# Antibody Fv designs against a HicB family antitoxin

The target is a type II toxin-antitoxin system HicB family antitoxin from Pleurocapsales.

Target sequence: MDSLKYKIVIQWSNEDNCFLVSLPDFADEQQWVTHGETYQEALENAIEVMDILVEIYQEKGKALPVANTLYNSVA

Starting heavy and light chains, each numbered sequentially: VH: QVQLVQSGAEVKKPGASVKVSCRASGYTFTGYYLHWVRQAPGQGLEWMGWSNPNSGTTNYTQKFQGRVTLTTDTSINTAYMELSRLRPDDTAVYYCARSAKIISLEGKLDPWGQGTLVTVSS VL: QSVLTQPPSASGSPGQSVTISCTGTSNDVERYDYFSWYQHHPGKAPKLMIYETSVRASGVPDRFSGSKSGNTASLTVSGLQAEDEADYYCNSLGRRPTIVFGGGTKLTVL

Here is the predicted structure of the unmutated complex.
Amino acid sequence: MDSLKYKIVIQWSNEDNCFLVSLPDFADEQQWVTHGETYQEALENAIEVMDILVEIYQEKGKALPVANTLYNSVA
Amino acid sequence: QVQLVQSGAEVKKPGASVKVSCRASGYTFTGYYLHWVRQAPGQGLEWMGWSNPNSGTTNYTQKFQGRVTLTTDTSINTAYMELSRLRPDDTAVYYCARSAKIISLEGKLDPWGQGTLVTVSS
Amino acid sequence: QSVLTQPPSASGSPGQSVTISCTGTSNDVERYDYFSWYQHHPGKAPKLMIYETSVRASGVPDRFSGSKSGNTASLTVSGLQAEDEADYYCNSLGRRPTIVFGGGTKLTVL
């Protein structure tokens, strides 16, 4: 699949004793969509989950979120 | 067709180890968790742990920590559950099952393997 | 210990409705947001019936429905049929990224 450009937030959780992952551009999803034992695993899981969410949205006919990316000066 | 096919029944003596295999087909093996769940005679379903085939990371319940080893071989899309120092009360049907890595779907176990009976007796 | 509590048994006559509950035992953890339900007949693998609390799995009749209130999930089976006689299990996320099953409910169709 082509590389997606959505935001990924990885944050440690003392309660779960692991990293939790948020995908903020996916506004309809729960705040924490996946997790990992390390930063590397959390990031890998985030990318895999992002790909799966895109497939689910497409199967349901649901519009994909617009990536809120940084941009160069346009105006 | 998404499918999980497990190895055949095993008869073991106390103190031995058993290794059950679970071959996956019809989906991207590394993109999903593989769970192991057992049911002893007359008992309910008991979650043992999961493996992440992409990272090699595992998670077990405290009850099985130190006795269970979950591994995967991504070259043949196969997961393994090894249980050591077997006791008669480890007699059970052992299932593998798949879930997505999305938190809201981690409890959605589908499909299940057909189950593997492990009998531990003298 | 942290568990999901189900009644050990439930019963109803053909055509009636039965509701099976599944309650989290910890009220300080919001880990019970997403419940799944499994039907288990002896000699077969468990069958997924409901996921994400209320979504029916493919091929599951609409007489099976799921809901929750607080930390209690409910499976309702309406129009009971003889083939509905089985064990029913709920699950949800446990503390730390683990899965917790309820103890199971034996449903008898009278």

All structures and binding effects described here are computed predictions, not measurements.

## Heavy-chain contacts with the target helix and strand

Step 1 makes the swaps heavy I102Q+E106S, which are predicted to underperform the baseline, the starting design. In CDR-H3, heavy I102 rests against V49 and L53 of the target helix, while heavy E106 hydrogen-bonds to H35 on a target strand. The variant cannot be placed reliably. Glutamine plausibly suits that hydrophobic patch poorly, and serine may be too short to reach target H35, but the effects cannot be separated.

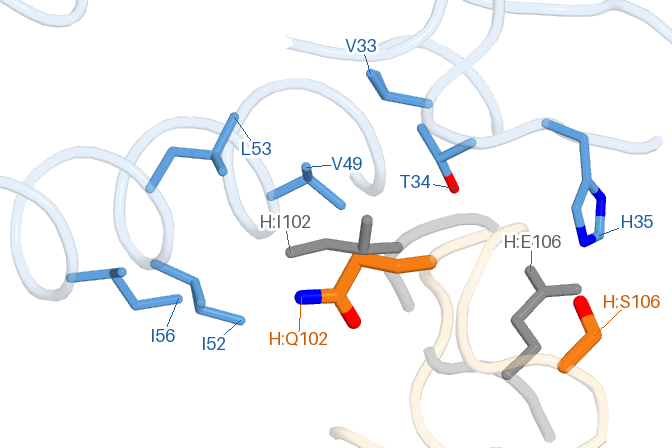
Heavy I102Q+E106S near target H35, V49 and L53, with old side chains in gray, new ones in orange and target residues in blue. Throughout, dashed lines are the polar contacts of just the one model drawn; the text counts only contacts that most of the models share.

For the heavy Y32N variant in step 2, predicted affinity holds steady. The CDR-H1 tyrosine lies against target I52, whereas asparagine makes no lasting contact, and heavy I102 also loses target L53. The aromatic contact thus appears dispensable. With no gain, the swap is not kept.

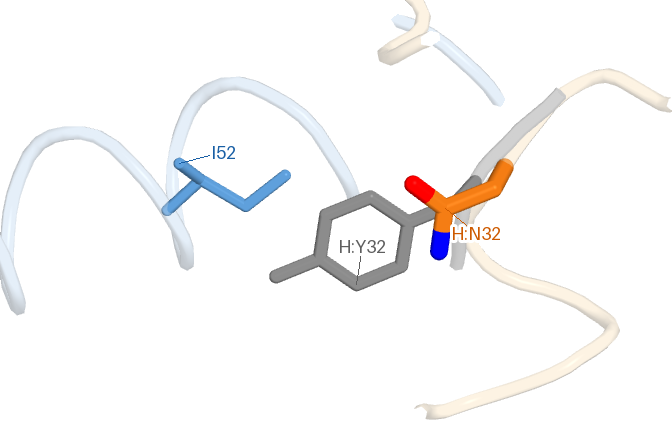
Heavy Y32N with target I52.

## CDR-L3, CDR-H3 and the surface around target H35

In step 3, modelled engagement of the target by the light P97I variant wanes. The CDR-L3 proline sits against target C18 and H35; isoleucine keeps H35 but trades C18 for D16. Farther away, heavy N52 and N54 lose their hydrogen bonds to target N45 and E48, and heavy I102 loses target L53. The branched side chain may fit this surface awkwardly enough to shift the whole Fv.

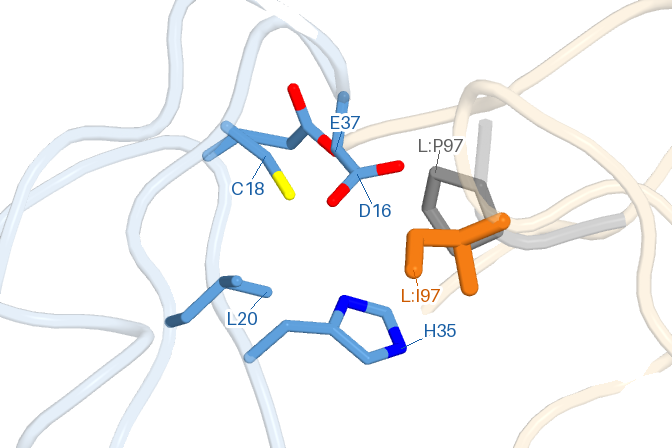
Light P97I with target D16, C18, L20 and H35.

Step 4, heavy K101R, falls far below the baseline in the prediction. This CDR-H3 lysine forms a salt bridge with target E48 and lies against it, while its backbone hydrogen-bonds to target T34. Arginine yields no dependable model of the complex. Since it preserves the positive charge, the likely difficulty is fitting its longer, broader side chain between the target's strand and helix.

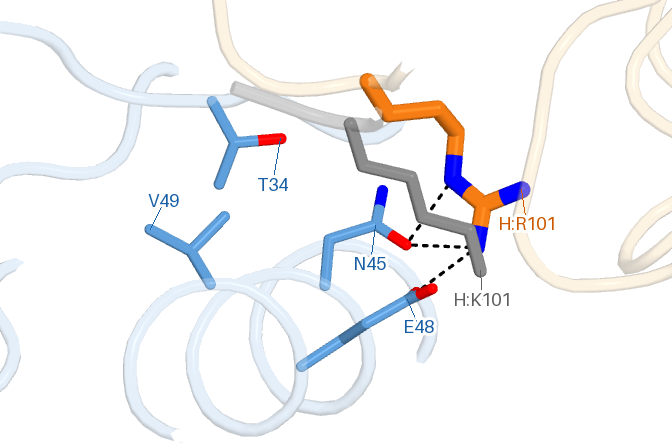
Heavy K101R with target T34, N45, E48 and V49.

With heavy I103N in step 5, predicted affinity declines. The isoleucine lies along target W32, V33, T34 and H35 and pairs with V33 backbone to backbone. Asparagine retains that pairing, still touches V33 and T34, and adds hydrogen bonds to H35 and the W32 backbone. These apparently fail to repay the lost nonpolar contact with the two aromatic residues, perhaps because an amide must shed water to bind.

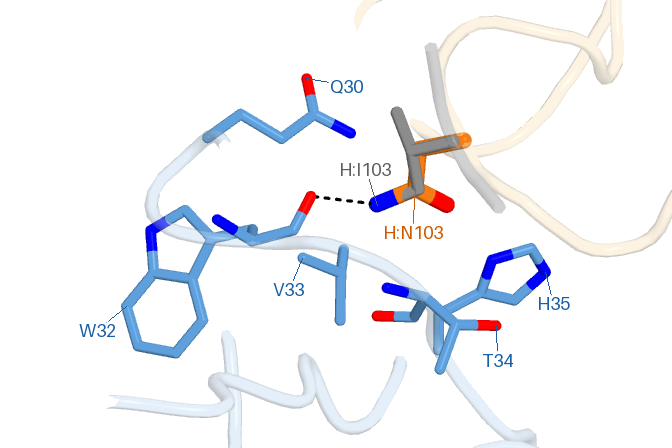
Heavy I103N with target W32, V33, T34 and H35.

Computed engagement persists about unchanged with heavy W50R in step 6. The CDR-H2 tryptophan leans on target H35, and arginine hydrogen-bonds to it instead, while heavy T57 loses contact with target E37. Histidine offers both a ring surface and polar nitrogens, which may explain why either partner serves. The baseline keeps tryptophan.

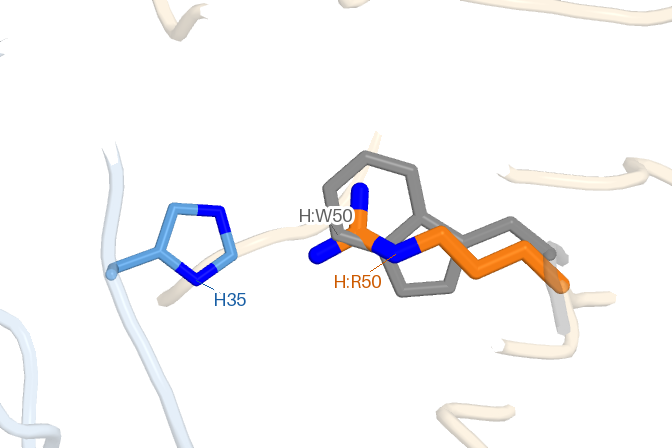
Heavy W50R with target H35.

Step 7 introduces light E30D+P97F, a pair predicted to outperform the baseline by a wide margin. Phenylalanine preserves the proline's contacts with target C18 and H35 and extends them to D16 and L20. Light R31 gains contact with target E15, while heavy Y33 gives up its hydrogen bond to target N45. Position 30 in CDR-L1 has no stable target contact as either acid. A flat ring covering more of the strand surface is the likelier explanation, although neither swap is tested alone and an indirect effect of light D30 is possible. Both enter the baseline.

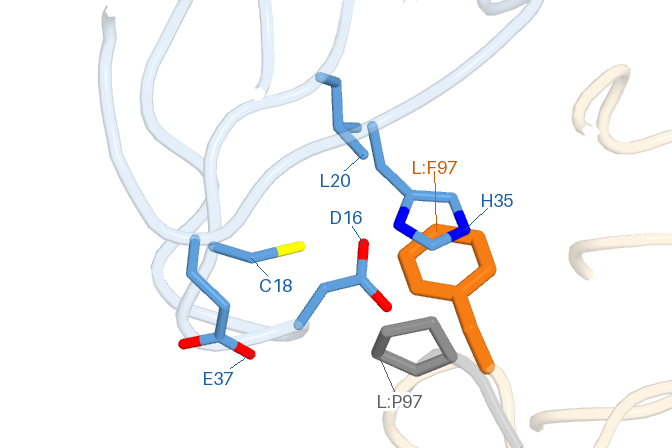
Light P97F with target D16, C18, L20 and H35.

For heavy S55R with light F97S in step 8, predicted affinity drops steeply against this new baseline. Heavy S55 in CDR-H2 sits close to target E41 and hydrogen-bonds to it, and light F97 covers the patch around target C18 and L20. No trustworthy binding mode emerges. Arginine could be too bulky despite its complementary charge, and serine could leave the patch bare; either or both may be responsible.

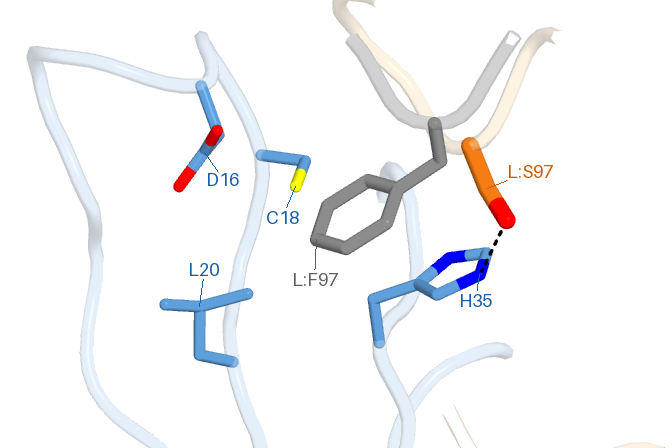
Light F97S with target D16, C18, L20 and H35.

## Contacts at target E48 and the D16 loop

In step 9, modelled engagement weakens sharply with heavy K101G, and the Fv finds no convincing placement. Glycine could in principle keep the backbone bond to target T34, but it cannot form the salt bridge with target E48. Losing that charge pair, and perhaps loosening CDR-H3, offers a reasonable explanation.

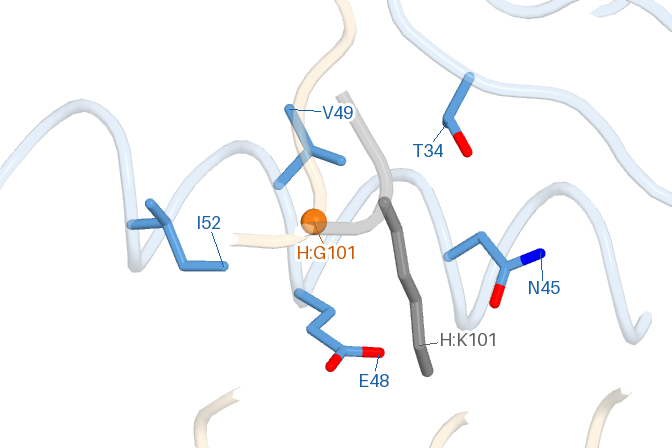
Heavy K101G with target T34, N45, E48, V49 and I52.

Step 10, light R96A, is predicted to trail the baseline badly. This CDR-L3 arginine only grazes target D16 and N17, and alanine still brushes D16, so direct contacts do not explain the size of the loss. Longer-range attraction to the acidic target loop, or support for the shape of CDR-L3, may matter.

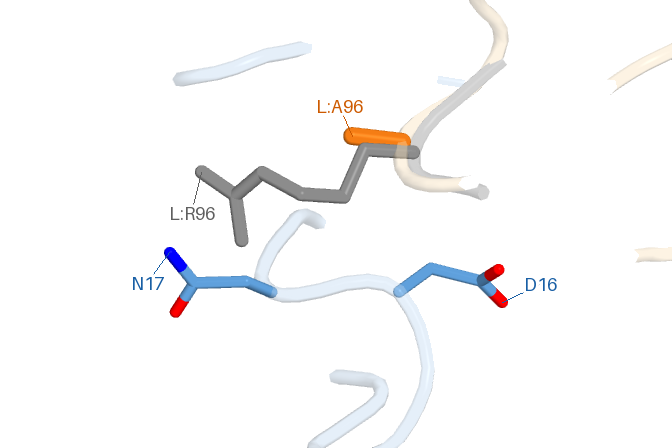
Light R96A with target D16 and N17.

For light R96G in step 11, predicted affinity also declines, though less severely. In place of the arginine's faint contacts, the glycine backbone hydrogen-bonds to target D16, and light R95 gains contact with target E15. Heavy Y32 and N54 lose their close fit against target I52 and E48, respectively. Backbone flexibility may allow partial compensation for the missing arginine that alanine cannot provide.

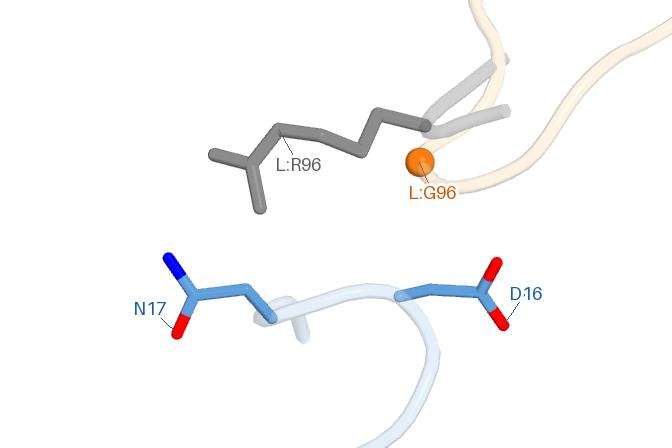
Light R96G with target D16 and N17.

## CDR-H3 and neighbouring loops along the strand and helix

Computed engagement falls heavily with heavy K101R+E106A in step 12. The swaps alter the lysine that bridges to target E48 and remove the glutamate that touches and hydrogen-bonds to target H35. The modelled complex is too uncertain to assign new contacts. Heavy K101R alone produced a similar result in step 4, so it could account for this one, leaving the effect of alanine unknown.

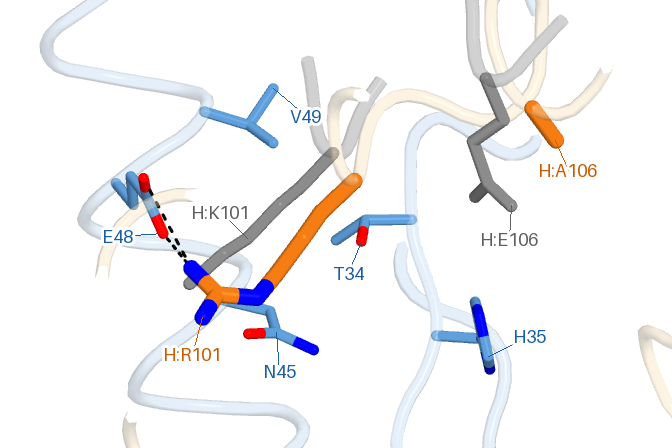
Heavy K101R+E106A with target T34, H35, N45, E48 and V49.

Step 13, heavy I103G, stands far below the baseline in predicted binding and gives no reliable arrangement of the complex. Glycine removes the side chain lying along target W32 through H35, and its flexibility may undermine the backbone pairing with target V33. Together with the asparagine result, this suggests that the position needs nonpolar bulk as well as a well-placed backbone.

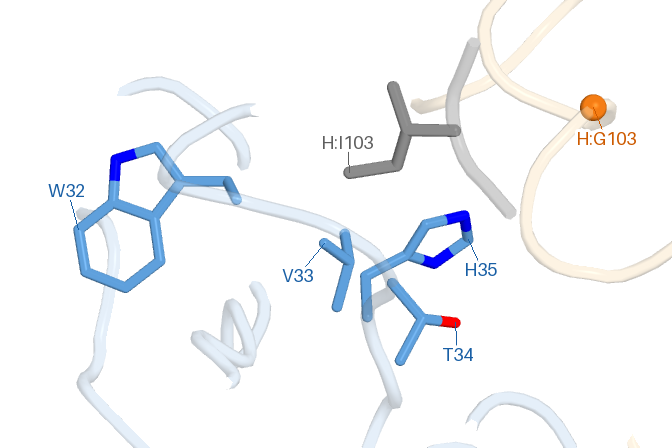
Heavy I103G laid onto the earlier design's pose, with target W32, V33, T34 and H35.

For heavy K101H in step 14, predicted affinity falls markedly. Histidine keeps the backbone bond to target T34, rests against N45 and hydrogen-bonds to N45 and E48, but the salt bridge is gone. Heavy I102 gains contact with target I52, and light R96 with target D16. Meanwhile, heavy Y32 and N54 draw away from target I52 and E48, and heavy N52 loses its bond to target N45. A shorter, mostly neutral ring seems a poor substitute. Across arginine, glycine and histidine, the inference is that both the charge and the slender shape of lysine count.

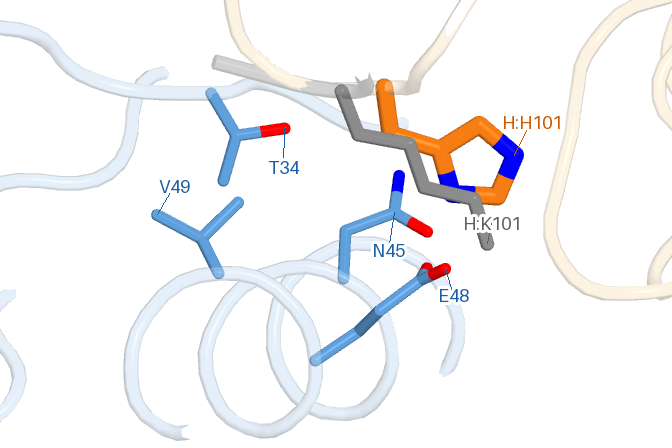
Heavy K101H with target T34, N45, E48 and V49.

In step 15, modelled engagement by the variant carrying heavy N54H and light F97W is greatly reduced, and its position on the target is unresolved. Heavy N54 in CDR-H2 had hydrogen-bonded to target E48, and light F97 had fitted against target D16, C18, L20 and H35. Both replacements are larger and could crowd their sites, but the loss cannot be assigned to either.

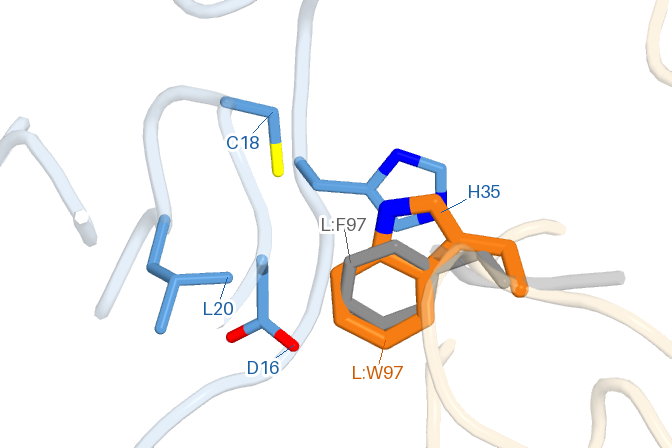
Light F97W with target D16, C18, L20 and H35.

Step 16, heavy E106Q, is predicted to outperform the baseline. Glutamine keeps the hydrogen bond to target H35, though it no longer presses against that residue. Heavy I102 gains contact with target I52, while heavy N54 fits less closely against target E48. The amide has nearly the same reach as glutamate without its negative charge, which plausibly eases repulsion from an acidic target. The swap joins the baseline.

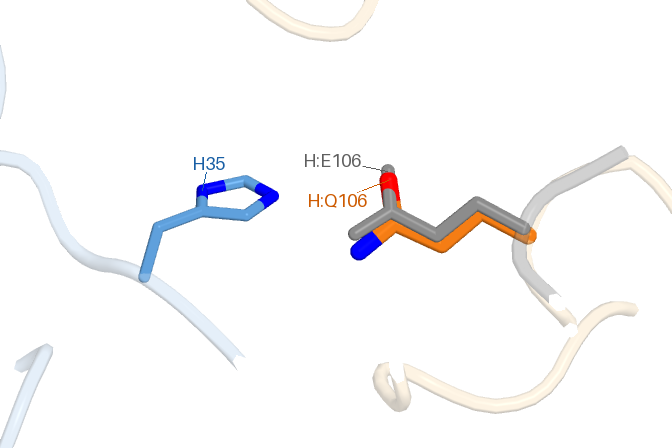
Heavy E106Q with target H35.

For heavy G31H+I103K in step 17, predicted affinity declines sharply. In CDR-H1, histidine settles against target E48, which glycine only skimmed. Lysine keeps the backbone pairing and contact with target V33 but loses the isoleucine's contacts with W32, T34 and H35. Heavy Q106 and light Y32 lose hydrogen bonds to target H35 and D16, although heavy T57 and light R96 gain contact with target E37 and D16. The reduced strand coverage fits the other results at heavy position 103, but the histidine may also contribute.

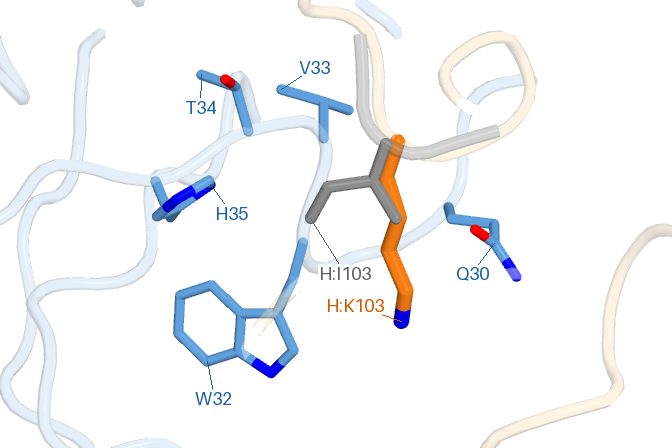
Heavy I103K with target W32, V33, T34 and H35.

## CDR-L1 beside target Q30

Computed engagement is essentially unchanged with light Y34Q in step 18. The tyrosine hydrogen-bonded to target Q30 in the starting design but makes only glancing contact in the current baseline, as does glutamine. This edge of the interface appears to contribute little, and the swap is not retained.

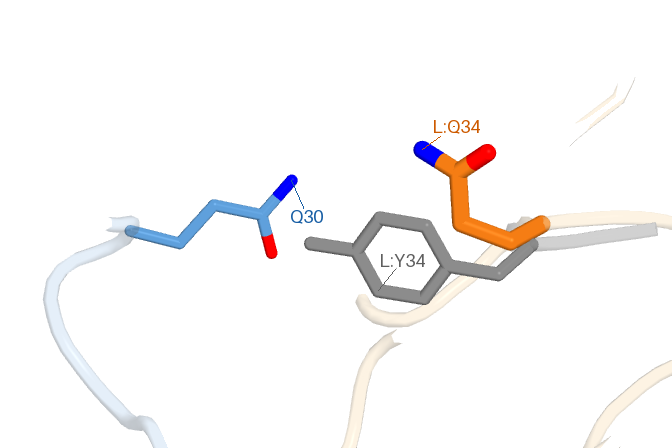
Light Y34Q with target Q30.

## The resulting design and the target's preferences

The best design carries heavy E106Q and light E30D+P97F. Its interface is modelled with confidence, and it is predicted to bind far better than the starting design.

Final sequences: VH: QVQLVQSGAEVKKPGASVKVSCRASGYTFTGYYLHWVRQAPGQGLEWMGWSNPNSGTTNYTQKFQGRVTLTTDTSINTAYMELSRLRPDDTAVYYCARSAKIISLQGKLDPWGQGTLVTVSS VL: QSVLTQPPSASGSPGQSVTISCTGTSNDVDRYDYFSWYQHHPGKAPKLMIYETSVRASGVPDRFSGSKSGNTASLTVSGLQAEDEADYYCNSLGRRFTIVFGGGTKLTVL

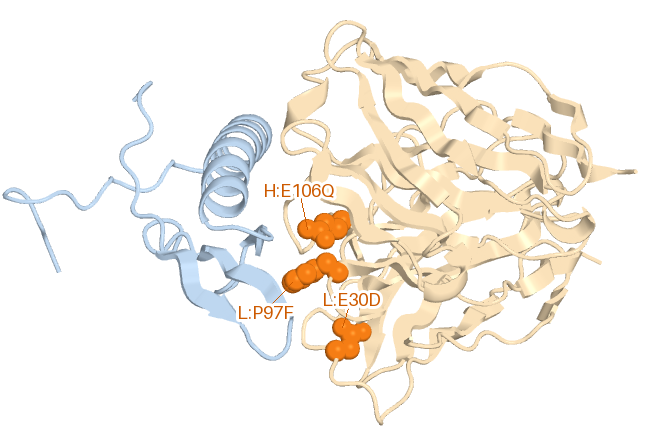
The whole final complex, with the target in pale blue, the binder in pale orange and side chains that differ from the start as orange spheres.

The predictions favor a CDR-H3 that spans the target's strand and helix. Heavy position 101 calls for lysine, which forms a salt bridge with target E48 and hydrogen-bonds to N45 and the T34 backbone. Heavy position 103 favors isoleucine, combining nonpolar contact along target W32 through H35 with backbone pairing to V33. Heavy I102 covers target V49, I52 and L53, a patch that probably wants a hydrophobic partner, although this position is never changed alone. At heavy position 106, neutral glutamine is preferred to glutamate beside target H35.

On the light chain, the predictions favor phenylalanine at position 97, over target D16, C18, L20 and H35, with the caveat that it arrives together with light D30. Light R96 is worth preserving despite its sparse contacts. The target's acidic residues are met by light R31, which forms salt bridges with E15 and D16, by light Y32 at D16, and by the small polar heavy residues N52, N54, S55 and T57 along E41, E44, N45 and E48. Heavy Y32, heavy W50 and light Y34 each tolerate the one replacement tried.

The predictions argue against arginine, histidine or glycine at heavy 101, glycine or polar side chains at heavy 103, alanine or glycine at light 96, and isoleucine at light 97. Added hydrogen bonds and positive charge do not reliably help on this acidic target, and the models favor them only where shape and nonpolar contact are preserved.